The target was a DUF4287 domain-containing protein from Chloroflexota. Its site was mostly helical, running from L19 to L35 and from W43 to Y49, with charged D25, R32 and E48 set among hydrophobic residues such as M21 and L29.

Hmm-free orientation aside, both sequences are needed to follow the positions.

Target: MSALDQTVQTQLESIQAQLGMSLADVAELVKRTGLTRQGDIRWMLEREYGIKHGDAKMLVSVLFESHQQVAI

Starting nanobody: DVQLVESGGGLVQAGGSLGLSCAASGTSFTVKIPGWYRQAPGKQREMVATSTRGGTTNYADSAKGRFTISRDNAKNTVYLQMNSLKPEDTAVYYCNYWLRREGAGPEDYWGQGTQVTVSS

The two are predicted to dock like this:
């Protein structure tokens, strides 16, 4: 696990703690909003959940990568 | 503990309108996504409309243009205004709150359901 991967994991854990939601919970939140464009999702997270721009950008990027890796 | 109470169902002629409401009561919870679902006999429950507290709405294709979800965040109440009703809209309508209790992740809470019947 690279130093960059460690930094990303630490950031993700901080975001999840801030939200009180796991990554799976965040994915479910996004699904229920019906938003599909990454920009719209980032804006919603920033506006409605107070997530900093950089954190929202990283969170959405990770969610889209995870979705691609999980067929079911 | 969280309790959901739906109201507003009933019998209506095709082309008519109905308004549904659902209030969530209890302590120590945060609503993430209120919404409306429906289940016709012999079919799976399906999403009709959802809303975030900030006003981001999502509608099933069958509801777009005819149904409007709204909410009163102060009362933890969600509404569904249904216009131009069709017999195909006949179902039990359930409100759903995807909400977080202190110390837990979000979970689904469901109302008892209210029957909507649309006659031709």
């Amino acid at each position: 696990m690279s130093a960059l991967d460690q930094t990303v994991q630490t950031q993700l854990e901080s975001i999840q703690a801030q939200l009180g939601m796991s990554l799976a919970d965040v994915a479910e939140l996004v699904k229920r909003t019906g938003l599909t464009r990454q920009g719209d999702i980032r804006w919603m997270l920033e506006r409605e959940y107070g997530i900093k721009h950089g954190d929202a950008k990283m969170l959405v990027s990770v969610l889209f990568e995870s979705h691609q890796q999980v067929a079911i | 503990d969280v309790q959901l109470v739906e109201s507003g169902g009933g019998l209506v002629q095709a082309g008519g309108s109905l308004g549904l409401s659902c209030a969530a009561s209890g302590t120590s919870f945060t609503v993430k996504i209120p919404g409306w679902y429906r289940q016709a006999p012999g079919k799976q429950r399906e999403m009709v409309a959802t809303s975030t507290r900030g006003g981001t709405t999502n509608y099933a294709d069958s509801a777009k243009g005819r149904f409007t979800i709204s909410r009163d965040n102060a009362k933890n109440t969600v509404y569904l205004q249904m216009n131009s009703l069709k017999p195909e809209d006949t179902a039990v309508y359930y409100c759903n709150y995807w909400l977080r209790r202190e110390g837990a992740g979000p979970e689904d809470y469901w109302g008892q359901g209210t029957q909507v019947t649309v006659s031709s």

The structures and binding effects here were all computed, and none was measured. Every change was made to the nanobody, whose starting sequence served as the first running best.

## Round 1: T56E and N96I

T56 in CDR2 lay against target L35 and hydrogen-bonded to E48, while N96 in CDR3 hydrogen-bonded to target R32. The pair of changes was predicted to weaken binding severely and was dropped. No reliable pose emerged, but glutamate may have repelled E48, and isoleucine could not supply asparagine's hydrogen bond.

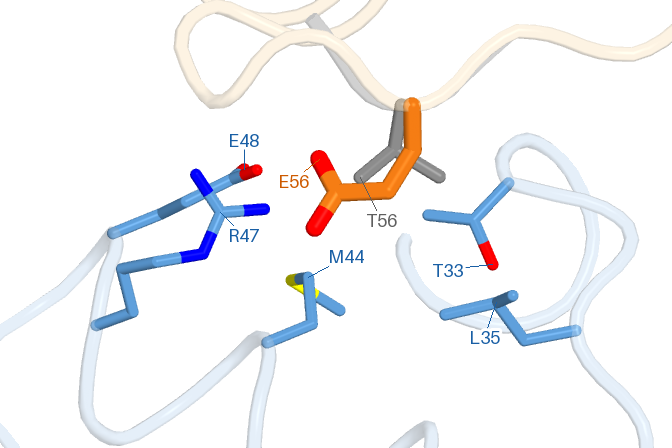
T56E overlaid on the earlier pose, with the old side chain gray, the new one orange, and target residues including L35 and E48 blue. In every panel, a dashed line is a polar contact in that particular model; the discussion ignores those that don't recur across predictions.

## Round 2: G54N and G105H

The backbone of G54 in CDR2 hydrogen-bonded to target R47, and G105 in CDR3 grazed target D25. The changes were predicted to be harmless but were not kept. N54 rested on target E48, H105 hydrogen-bonded to D25, and binder T52 reached target T33, perhaps just offsetting the lost R47 bond.

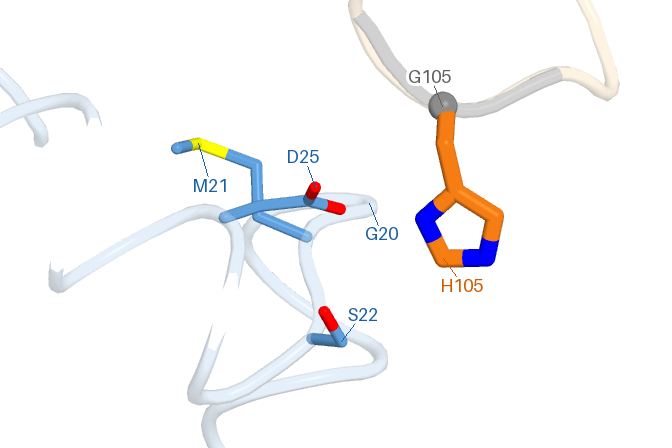
G105H near target M21 and D25.

## Round 3: W98Y and R100G

In CDR3, W98 spanned target M21, D25, E28, L29 and R32, and R100 hydrogen-bonded to the backbone of target G20. This variant scored below the running best and had no dependable pose. A smaller ring, the missing arginine or a floppier loop could each have contributed.

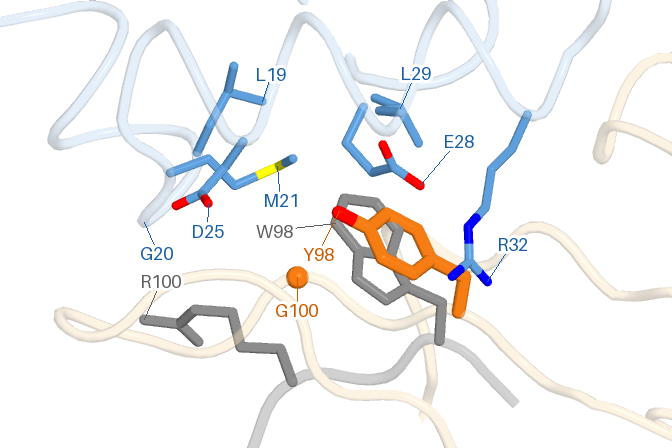
W98Y and R100G with target G20, M21, D25 and R32.

## Round 4: W98E

Here only the tryptophan covering the target's M21 to R32 patch changed. The variant was predicted to bind far more weakly and could not be placed reliably. Glutamate probably gave up broad packing while bringing negative charge near target D25 and E28.

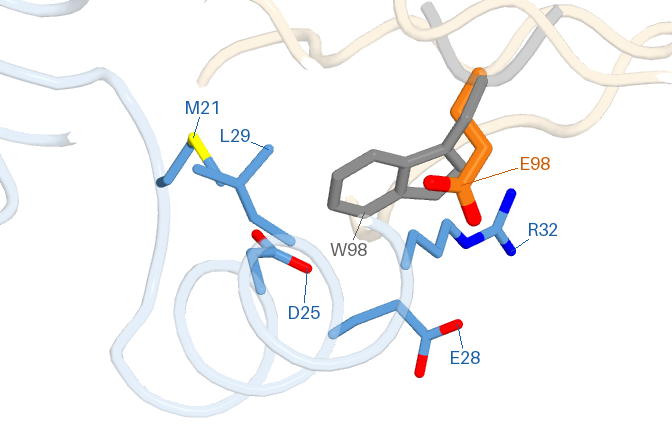
W98E overlaid on the earlier pose, by target D25, E28 and R32.

## Round 5: G55I

G55 in CDR2 only brushed target E48. Isoleucine was predicted to strengthen binding, and this design became the running best. I55 leaned on target W43 and hydrogen-bonded to E48 through its backbone. Binder K32 gained a backbone hydrogen bond to target Y49, and binder T52 met target M44 and Y49. The added hydrophobic side chain likely helped seat the loop against this helix.

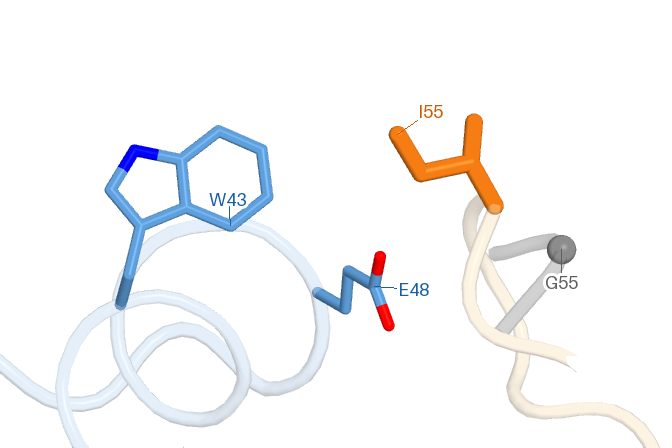
G55I with target W43 and E48.

## Round 6: R100L and P106K

R100 held the backbone of target G20, and P106, also in CDR3, sat against target M21 and D25. Together the changes were predicted to be very harmful, leaving no convincing pose. Losing arginine's hydrogen bond or proline's rigid ring may have outweighed any attraction between lysine and D25.

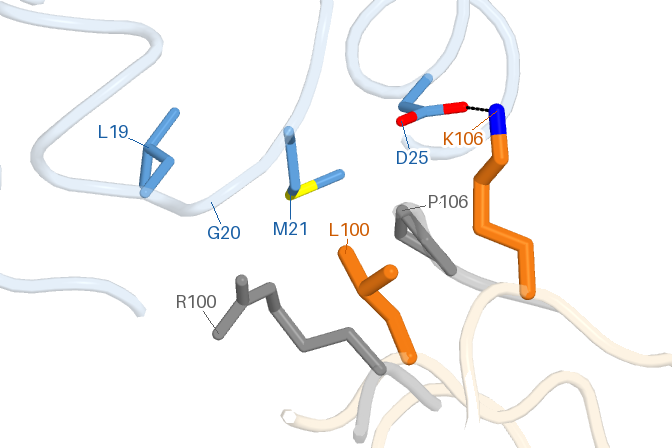
P106K and R100L near target G20, M21 and D25.

## Round 7: G54R and W98Y

G54 now skimmed target E48, while W98 still covered the target's M21 to R32 patch. The variant scored far below the running best, with no trustworthy pose. Tyrosine at 98 had now featured in two losses, though never alone, so its share of the blame was unclear.

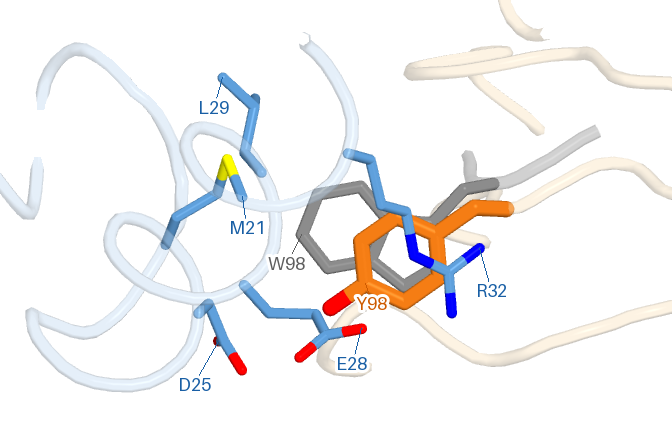
W98Y with target M21, D25, L29 and R32.

## Round 8: T50S and T52V

In CDR2, T50 hydrogen-bonded to the backbone of target R32. T52 hydrogen-bonded to target E48 and touched T33, M44 and Y49. The changes were predicted to impair binding greatly, and the pose became uncertain. Valine has threonine's shape without its hydroxyl, so losing the E48 bond was a plausible cause, although the methyl removed at 50 could also have mattered.

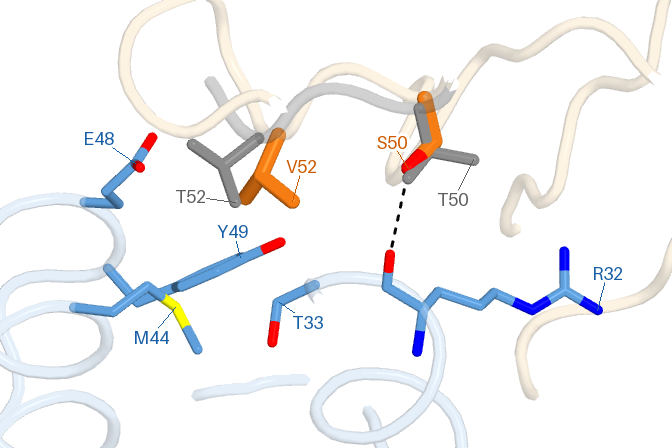
T52V and T50S with target R32, T33 and E48.

## Round 9: I55L and D108E

I55 contacted target W43 and E48, and D108 in CDR3 formed a salt bridge with target R32. Much weaker binding was predicted, without a settled pose. Both changes preserved chemical character, suggesting that branching at 55, reach at 108, or both were important.

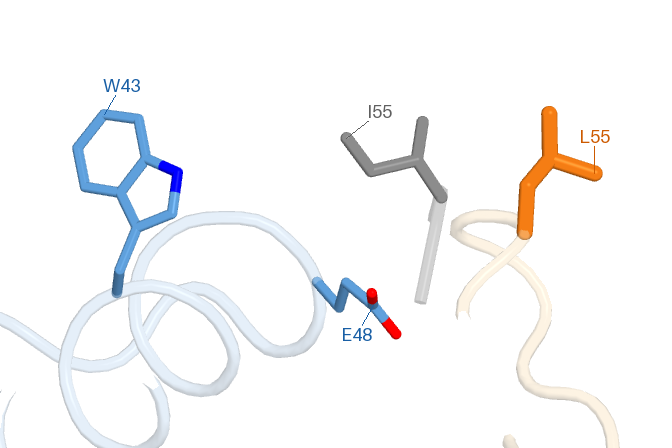
I55L beside target W43 and E48.

## Round 10: I33N and W98R

I33 in CDR1 rested on target L29 and R32, both also covered by W98. The pair scored far below the running best and gave no reliable pose. Polar replacements probably stripped hydrophobic cover from L29, and the new arginine may have repelled target R32.

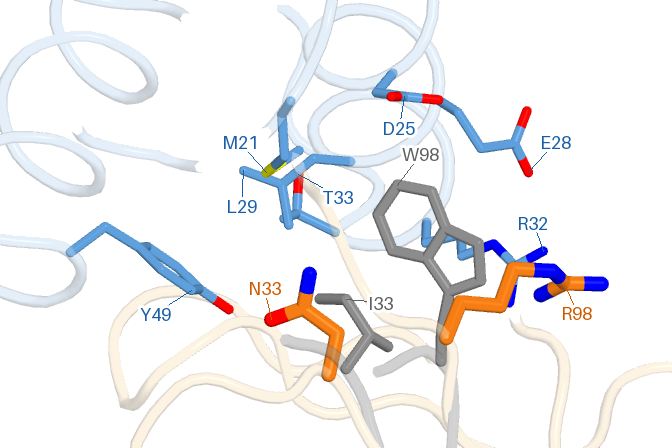
W98R and I33N overlaid on the earlier pose, near target L29 and R32.

## Round 11: T56D

T56 touched target L35 and hydrogen-bonded to E48 through both side chain and backbone. This single change was predicted to weaken binding sharply. With no firm pose, the likeliest explanation echoed round 1: an acid was a poor neighbour for target E48.

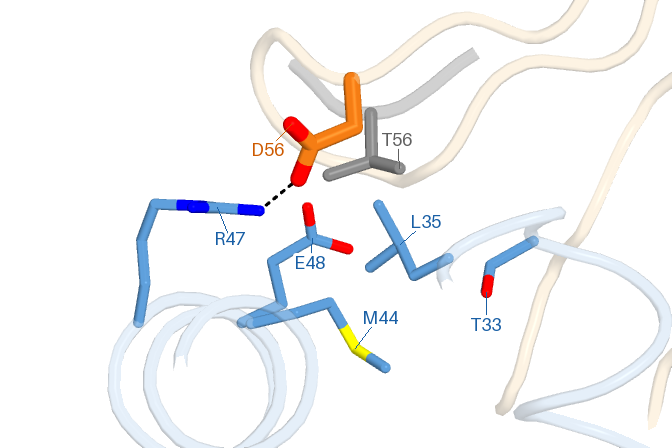
T56D with target L35 and E48.

## Round 12: K32Y and W98F

K32 in CDR1 lay on target M21 and made hydrogen bonds with L19 and Y49, while W98 covered its usual patch. The variant was predicted to bind more tightly and became the running best. Y32 kept lysine's contacts and added target L29, whereas F98 retained only D25 and R32. Binder I55 lost target W43, and R100 lost its hydrogen bond to target G20. Tyrosine may have covered surface that the smaller phenylalanine vacated, but neither change was tested alone.

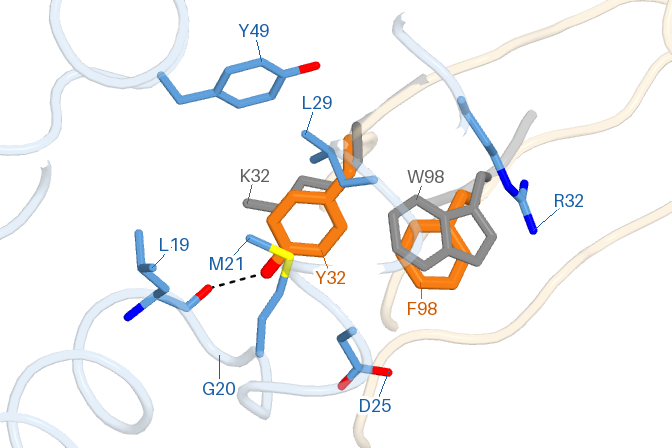
K32Y and W98F with target L19, M21, D25, L29, R32 and Y49.

## Round 13: G54R and G105P

These glycines made only glancing contact, G54 with target E48 and G105 with target G20. Replacing both was predicted to be very harmful, and no clear pose remained. Proline might have distorted CDR3, or arginine might have fitted poorly at 54; the contacts did not settle it.

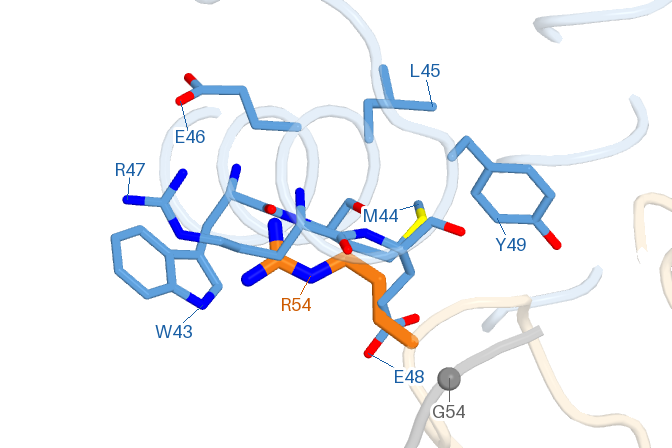
G54R overlaid on the earlier pose, along target W43 to Y49.

## Round 14: N58D

N58 in CDR2 hydrogen-bonded to the backbone of target R32 and lay against T33 and G34. Aspartate was predicted to impair binding severely, with no dependable pose. The amide probably donated a hydrogen bond to a backbone carbonyl, which a carboxylate could not do.

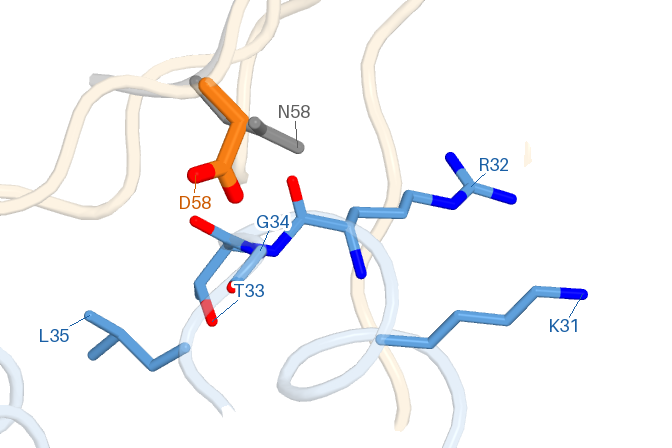
N58D overlaid on the earlier pose, by target R32, T33 and G34.

## Round 15: P34A and G54Y

P34 in CDR1 had no persistent target contact, and G54 scarcely reached target E48. The pair was predicted to improve binding and was carried forward. A34 still made no steady contact, but Y54 pressed against E48 and hydrogen-bonded to it through its backbone. Binder T52 and R53 also gained E48 contacts while leaving target Y49, which binder Y32 now packed against; T52 left target M44 as well. CDR2 seemed to have regrouped around E48, though an indirect effect of P34A remained possible.

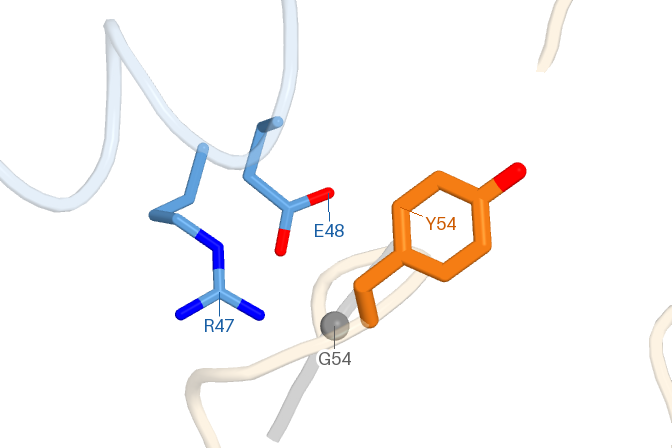
G54Y with target R47 and E48.

## Round 16: Y54L and D108Y

Y54 engaged target E48, and D108 paired with target R32. The variant scored far below the running best. L54 kept the E48 contacts and added target R47, while Y108 merely packed against R32. Binder I55 lost target M44, and gains elsewhere, including a hydrogen bond from binder Y37 to target R32, did not compensate. The missing salt bridge was the likeliest cause, though it was not isolated.

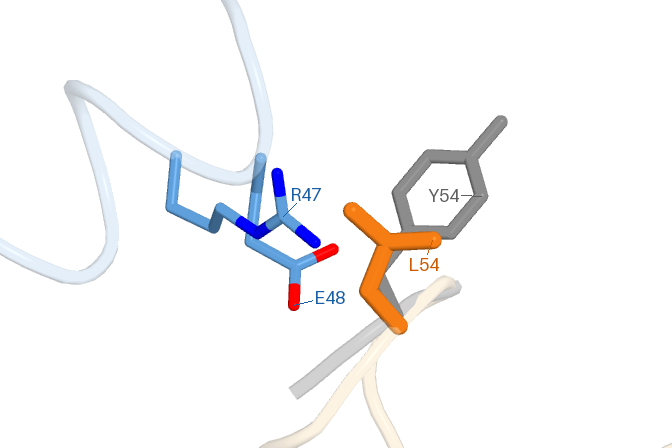
Y54L with target R47 and E48.

## Round 17: I33W and P106Y

I33 nestled against target L29, R32 and T33, and P106 against target M21 and D25. The variant was predicted to bind far more weakly and lacked a reliable pose. Either large ring may have overcrowded an already filled space.

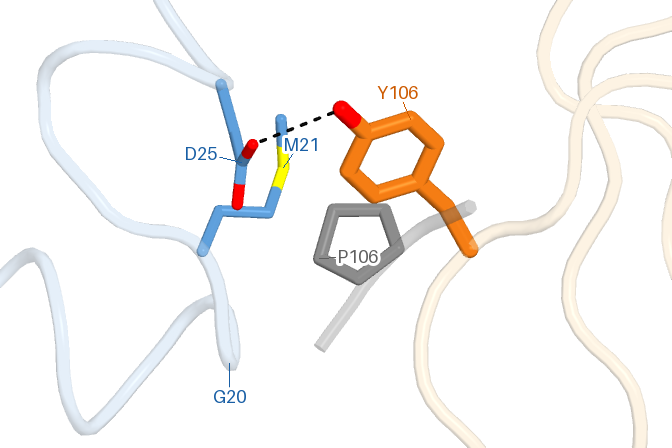
P106Y near target G20, M21 and D25.

## Round 18: T57I

T57 in CDR2 only grazed target T33. The change was predicted to be harmless, and the running best stood. I57 made no lasting target contact, which probably explained the indifference.

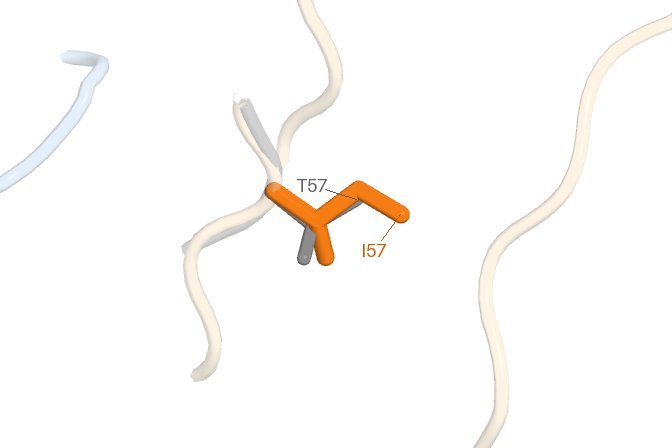
T57I, with no target residue near enough to draw.

## The final design

The overall best came from round 15 and carried K32Y, P34A, G54Y, G55I and W98F. It was predicted to bind far more tightly than the start, with a confidently modelled interface.

Final nanobody: DVQLVESGGGLVQAGGSLGLSCAASGTSFTVYIAGWYRQAPGKQREMVATSTRYITTNYADSAKGRFTISRDNAKNTVYLQMNSLKPEDTAVYYCNYFLRREGAGPEDYWGQGTQVTVSS

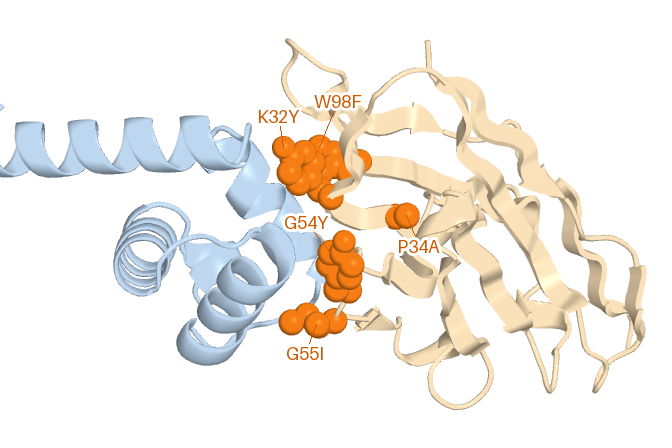
The final complex, with the target pale blue, the binder pale orange and the changed side chains as orange spheres.

The predictions favored a binder that surrounded target R32, with a salt bridge from D108, a hydrogen bond from N96, and T50 and N58 bonding to its backbone. Beside these, they favored aromatic Y32 and F98 together, plus compact I33 and P106, over the target's M21, D25 and L29 patch. At target E48, they favored the T52 hydroxyl and backbone hydrogen bonds from binder positions 53 to 55, with hydrophobic I55 lying across target W43, M44 and R47 in the final model.

The clearest things to avoid were acids at binder positions 56, 58 and 98, each predicted to be very harmful alone. Paired changes also argued, less firmly, against arginine at 54, large rings at 33 and 106, removing the hydroxyl at 52, and replacing D108, even with glutamate.